# Mutating an antibody Fv against a YafQ family toxin

The target is a type II toxin-antitoxin system YafQ family toxin from Paludisphaera.

Target sequence: MSRKRKGERRGPEPTSSTPPEPPPPLTPVFTSQFKRDMKVLANRGWDVAKLQAVMRTIVGCQPLERSRVDHPLRGEWKGCRDCHVEGDWVLIYEIINSEAIFHRTGTHFDVFGR

Starting heavy (HC) and light (LC) chains, each numbered sequentially: VH: EVQLVESGGGLVQPGGSLRLSCAASGFDFDDYAMHWVRQAPGKGLEWVASIVVLIGLPYYADSVKGRFTISADTSKNTAYLQMNSLRAEDTAVYYCARNALGILRGDSIILDYWGQGTLVTVSS VL: DIQMTQSPSSLSASVGDRVTITCRASQDIGDNLAWYQQKPGKAPKLLIYSASTLQSGVPSRFSGSRSGTDFTLTISSLQPEDFATYYCQQSDSSSRTATFGQGTKVEIK

A model of the two together, with the target as the first chain:
Amino acid sequence: MSRKRKGERRGPEPTSSTPPEPPPPLTPVFTSQFKRDMKVLANRGWDVAKLQAVMRTIVGCQPLERSRVDHPLRGEWKGCRDCHVEGDWVLIYEIINSEAIFHRTGTHFDVFGR
Amino acid sequence: EVQLVESGGGLVQPGGSLRLSCAASGFDFDDYAMHWVRQAPGKGLEWVASIVVLIGLPYYADSVKGRFTISADTSKNTAYLQMNSLRAEDTAVYYCARNALGILRGDSIILDYWGQGTLVTVSS
Amino acid sequence: DIQMTQSPSSLSASVGDRVTITCRASQDIGDNLAWYQQKPGKAPKLLIYSASTLQSGVPSRFSGSRSGTDFTLTISSLQPEDFATYYCQQSDSSSRTATFGQGTKVEIK
């Protein structure tokens, strides 16, 4: 039966003797402003399901598609990340202590004022 | 006051489908996880599924994965359980319940309010 | 999955008795355990969460404790309204799932 387990060897050699366990899902946290932002977008007729799919990916600790241009922010948003839902639709979030804190969403103008 | 009202139970043949509803009121539905727990006649409680309402994030017991789908409609303050490919062993009273402490403490499952249940009978 | 072994499956007791019900988890779950009471034909009612925290409105004769993976519900002086079935429930934070014990029926002696 040991031969049936040979396929469990991984590619590049890890530095540790034990592969890391997958991270547990994050706890989602929604700010009051984020909830208001979602209502604004729903009232504009935007497809909130697209945003929810991105949020579920973040909470599940799964990699975001490259097209989402996920990147850290600076200045007043230091510690937060910006990713794209589609077009100029951005999602501002932060990961701290196993929490995914969702701060803002909307157009770049909605969130940053230009 | 918190209220949870289940509906949609009934008699169905094996292989059939039903959709259960859980209408919620008296709290901010968007801030919670909603759960389904079932109890077969004369048996104990079995946790079935949950959903983090605001983002539609579902979790399932192994016994129902691939057959049941939990969902929520925040505009109607209602959670749903779509049950497909039903089997005799799915016969139970289905309760909906709210997770205490809201989403900020959703890493623990603490069911502080329950509906009165809706009976699902899977029988030829 | 985490298994919960609840004991006894039933017991008979008189009003005024001290009643003790136990649940054992198959692995370390910390304090992630709740206790529920269910009367026939009714939905369960939360009694205790986080192993030992009493839910609002629950009489102080109910208490919970933990020793390692062993959890205990105690009713210090059984009342007529306490004859019911009791369930423990754990949650698995890594999978966000839950498991109930099989229940303990507390009957009138």

All structures and changes in binding here are predictions, not measurements.

## CDR-H2 and CDR-H3

Round 1 puts serine in place of HC Leu54, glutamate in place of HC Ile55 and tryptophan in place of HC Ile103. Bearing these mutations, the binder is predicted to bind far less strongly. Originally, all three side chains rest on target Phe30, with Leu54 also reaching Met38 and Ile55 reaching Pro28 and Met55. The variant has no reliable pose. Polar groups probably suit this greasy patch poorly, though the bulky tryptophan may share the blame.

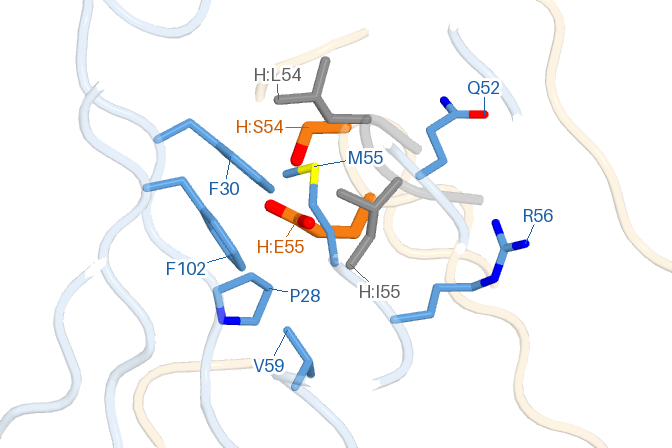
HC Ser54 and Glu55 overlaid on the earlier pose near target Phe30, Met55 and Arg56, with old side chains gray, new ones orange and target residues blue. These views use one predicted model apiece and draw its polar contacts as dashes; the description keeps to bonds found in a majority of the models.

Round 2 tries alanine in place of HC Gly56, valine in place of HC Leu57 and threonine in place of HC Ile103. This form is predicted to perform worse than the running best. The pose moves, and Ala56 only grazes target Arg56. Val57 keeps leucine's contact with Arg56 but loses Val59, while Thr103 lets go of Phe30. Reduced hydrophobic contact is a plausible cause.

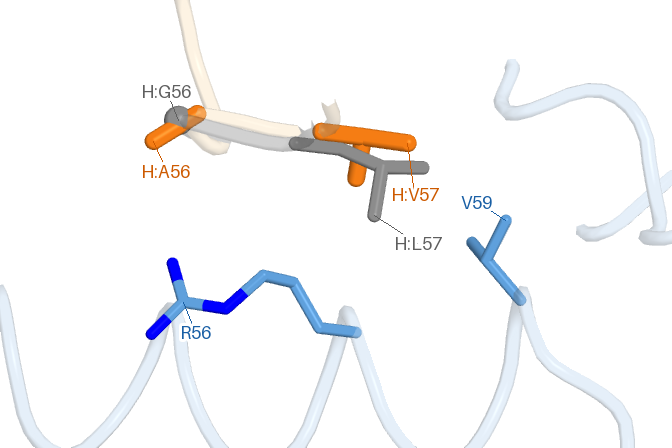
HC Ala56 and Val57 beside target Arg56 and Val59.

Round 3 has alanine in place of HC Leu54 and phenylalanine in place of HC Leu104. Modelled with the target, the variant is seemingly a much weaker binder. No dependable pose emerges. Leu104 only skims target Thr27 and Pro28, so I suspect mainly the loss of Leu54, which lies against Phe30 and Met38.

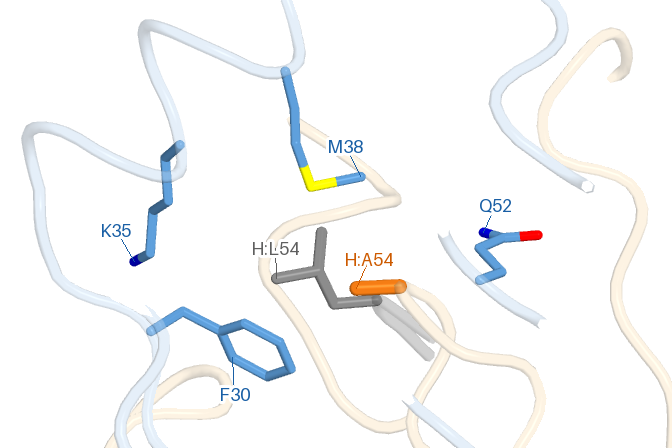
HC alanine in place of Leu54, near target Phe30 and Met38.

Round 4 uses glycine in place of HC Arg105 and asparagine in place of HC Asp107. With these mutations, predicted binding strength is about unchanged. Neither residue at 105 holds a contact, and Asn107 brushes target Thr27 as aspartate does. LC Arg96 gains packing against target Leu26 and Thr27, to no evident benefit.

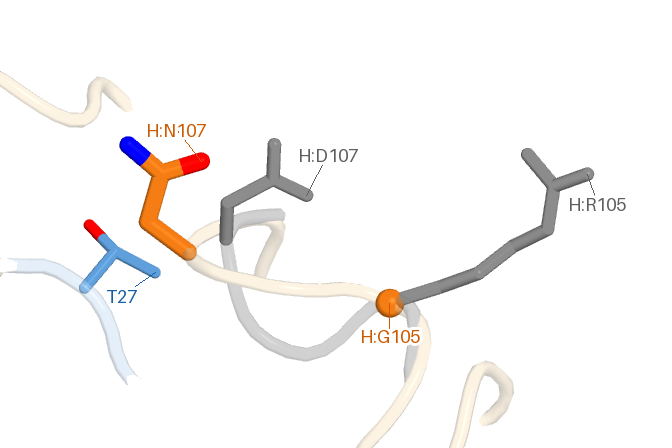
HC Gly105 and Asn107 with target Thr27, the old binder overlaid on the new pose.

Round 5 puts glycine in place of HC Leu54 and arginine in place of HC Ser108. Against the target, this form is expected to do worse than the running best. Its pose is uncertain. Ser108 has no lasting contact to lose, whereas glycine removes the side chain covering target Phe30 and Met38, the likelier cause.

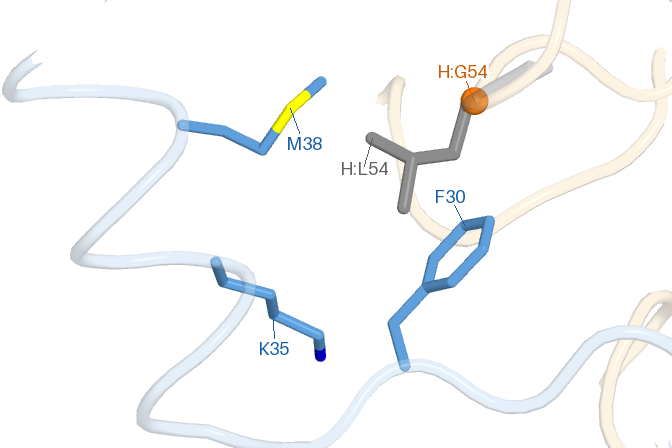
HC glycine in place of Leu54, near target Phe30, Lys35 and Met38.

Round 6 combines isoleucine in place of HC Leu54, threonine in place of HC Ile55 and aspartate in place of LC Ser93. The modelled variant appears to be a far weaker binder. Again the pose is unresolved. Ser93 has no stable contact, which points toward the HC pair: isoleucine branches closer to the backbone than leucine, and threonine brings a hydroxyl to the patch around target Phe30 and Met55. Either could spoil the fit.

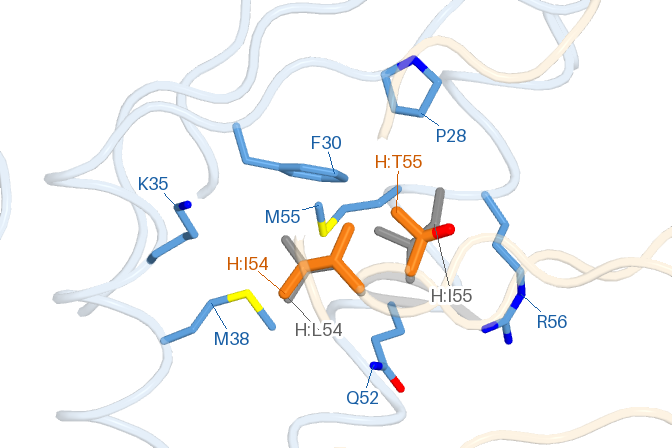
HC Ile54 and Thr55 overlaid on the earlier pose near target Phe30, Met38 and Met55.

## CDR-L3

Round 7 tests isoleucine in place of LC Ser93 alone. Bearing it, the binder is predicted to bind about as strongly as before. Neither side chain engages the target consistently, so the added hydrophobic surface apparently goes unused.

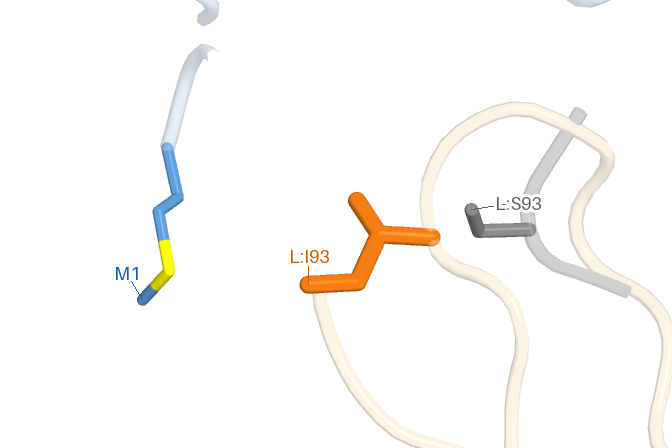
LC isoleucine in place of Ser93, shown with target Met1.

Round 8 puts tyrosine in place of LC Arg96. This form's computed performance is on a par with the running best. Arginine hydrogen-bonds to target Thr27 and the backbone of Pro25 and Leu26, while tyrosine lies against Thr27 and Pro28. HC Leu57 picks up target Pro28, and HC Ile103 loses Phe30. The gains and losses seem to cancel.

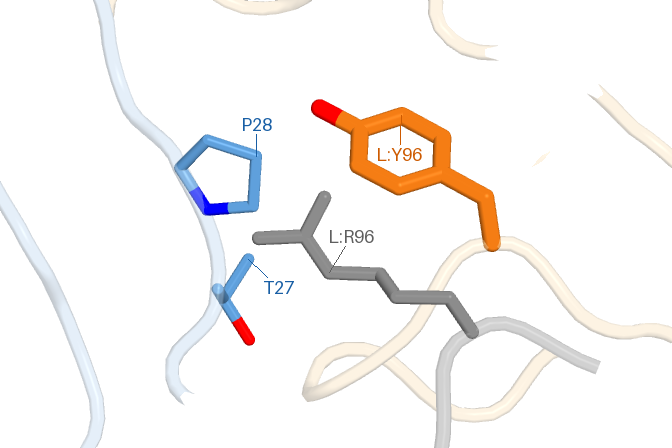
LC tyrosine in place of Arg96 by target Thr27 and Pro28, the old binder overlaid on the new pose.

## The HC loops and neighbouring LC Ser93

Round 9 pairs serine in place of HC Asp28, in CDR-H1, with glycine in place of HC Leu54. In the model, the variant is seemingly a much weaker binder. It has no trustworthy pose. Asp28 makes no steady contact in the running best, so suspicion again falls on uncovering target Phe30 and Met38.

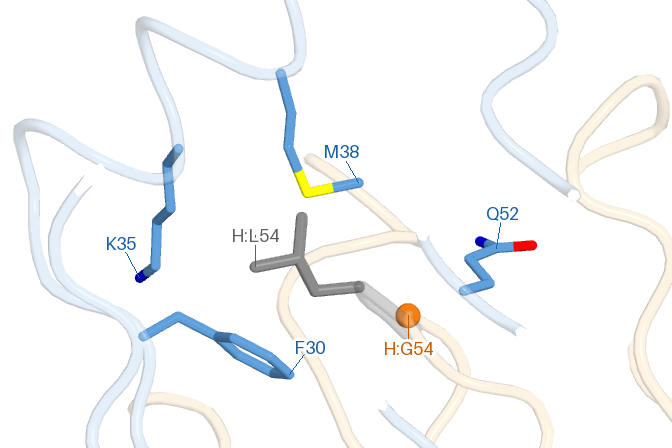
HC glycine in place of Leu54, among target Phe30, Met38 and Gln52.

Round 10 brings serine in place of HC Gly106, asparagine in place of HC Asp107 and isoleucine in place of LC Ser93. With these, the binder is expected to bind with much the same strength. Position 106 stays unengaged, 107 trades a glancing touch on target Thr27 for one on Glu99, and Ile93 grazes Thr27. HC Arg105 now leans on target Val29, apparently adding little.

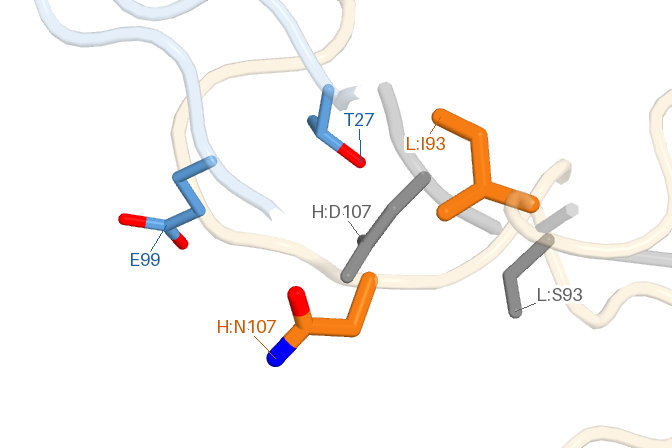
HC Asn107 and LC Ile93 with target Thr27 and Glu99, the old binder overlaid on the new pose.

Round 11 puts aspartate in place of HC Gly56, glycine in place of HC Arg105 and asparagine in place of HC Asp107. This form is predicted to outperform the running best, and all three mutations carry forward. Where Gly56 only skims target Gln52 and Arg56, Asp56 makes a backbone hydrogen bond to Arg56. Asn107 hydrogen-bonds to target Thr27, and Gly105 stays unengaged. LC Ser94 gains target Pro24, while HC Ile103 loses Phe30.

Round 4 differs only in lacking Asp56, so aspartate seems to make the difference, at least in this company. Its negative charge may suit nearby Arg56, although no salt bridge appears.

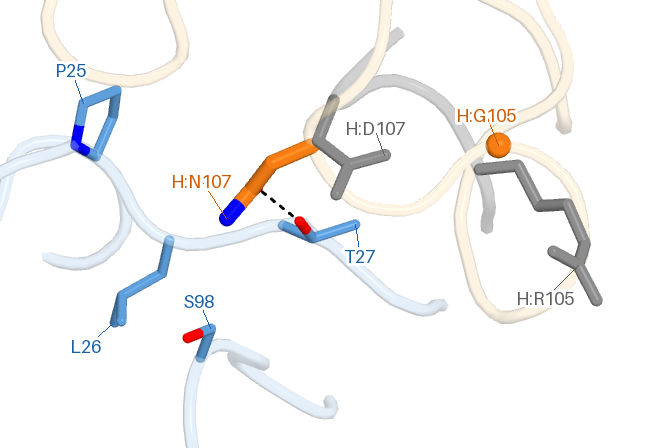
HC Gly105 and Asn107 near target Pro25, Leu26 and Thr27.

Round 12 tries serine in place of HC Gly106 on the new running best. Modelled in the complex, the variant is seemingly no different as a binder. Glycine's faint touch on target Thr27 disappears, and the hydroxyl finds no steady partner.

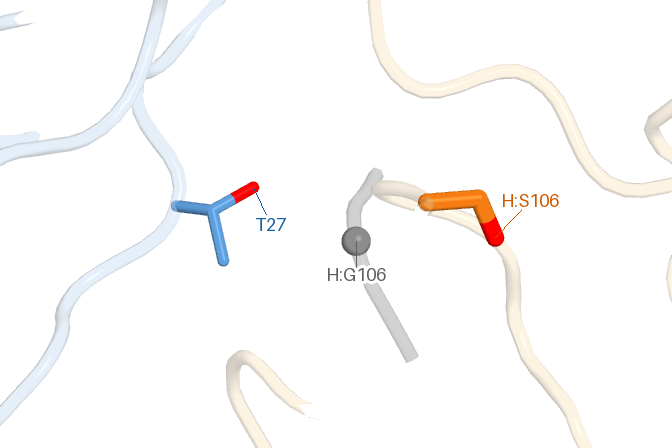
HC serine in place of Gly106, near target Thr27.

## Around the target's proline-rich loop

Round 13 has arginine in place of HC Leu104 and isoleucine in place of LC Ser93. Bearing both, the binder is predicted to bind more strongly, and it becomes the running best. Position 104 has no firm contact before or after. Ile93 grazes target Pro24 and Pro25, where serine grazes only Pro25, and LC Ser94 loses its packing on Pro24. These contacts don't explain the gain, and neither mutation is tested alone on this background.

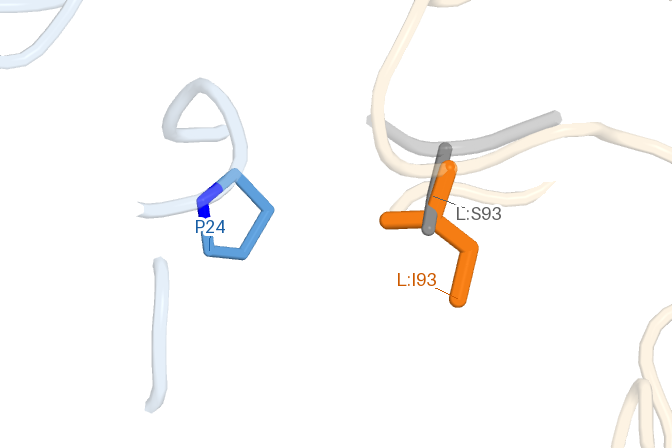
LC isoleucine in place of Ser93, beside target Pro24.

Round 14 puts tyrosine in place of LC Ser94. Against the target, this form is predicted to do better than the running best, and the mutation stays. Serine only brushes target Pro24 and Pro25, but tyrosine packs against Pro23 and Pro24. Aromatic rings pair well with prolines, which probably helps. The pose also shifts: LC Ile93 settles on target Pro24, HC Asn107 hydrogen-bonds to the Pro25 backbone, and HC Asp30 meets Lys35.

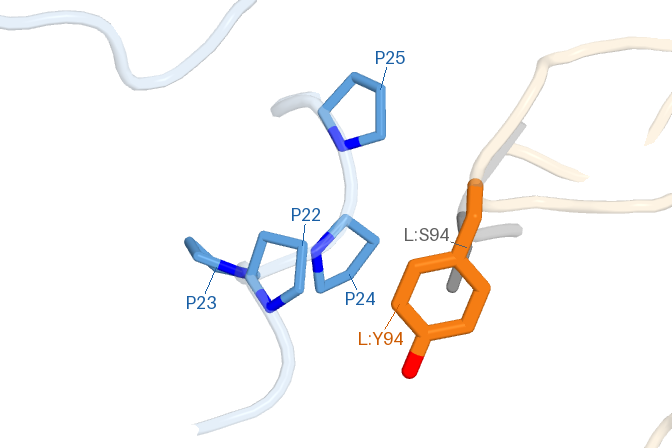
LC tyrosine in place of Ser94, alongside target Pro22 to Pro25.

## The whole interface

The overall best carries HC Asp56, Arg104, Gly105 and Asn107 with LC Ile93 and Tyr94. It is predicted to bind far better than the start, with a confidently modelled interface.

Final sequences: VH: EVQLVESGGGLVQPGGSLRLSCAASGFDFDDYAMHWVRQAPGKGLEWVASIVVLIDLPYYADSVKGRFTISADTSKNTAYLQMNSLRAEDTAVYYCARNALGIRGGNSIILDYWGQGTLVTVSS VL: DIQMTQSPSSLSASVGDRVTITCRASQDIGDNLAWYQQKPGKAPKLLIYSASTLQSGVPSRFSGSRSGTDFTLTISSLQPEDFATYYCQQSDIYSRTATFGQGTKVEIK

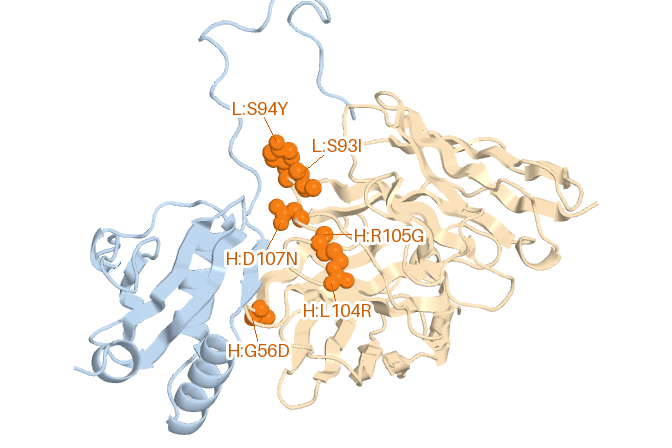
The whole final complex, target pale blue and binder pale orange, with mutated side chains as orange spheres.

The predictions favor a hydrophobic core, with HC Leu54 on target Phe30, Phe34 and Met38, and HC Ile55 on Phe30, Met55, Arg56 and Val59. These positions also make backbone hydrogen bonds to target Gln52 and Arg56, respectively. Beside them, keep HC Asp56 and Leu57 against Arg56.

Around that core, the model places acidic HC Asp28 and Asp31 in salt bridges with target Lys35. CDR-H3 supplies hydrogen bonds, from HC Ile103 to target Glu99, Gly106 to Thr27, and Asn107 to Pro25 and Thr27. The target's prolines favor an aromatic ring at LC 94, with LC Ile93 and Arg96 packing alongside.

Avoid shrinking or reshaping HC Leu54, making HC Ile55 polar, or trimming HC Leu57 and Ile103 together. Every variant doing so has weaker predicted binding, although each also carries other mutations.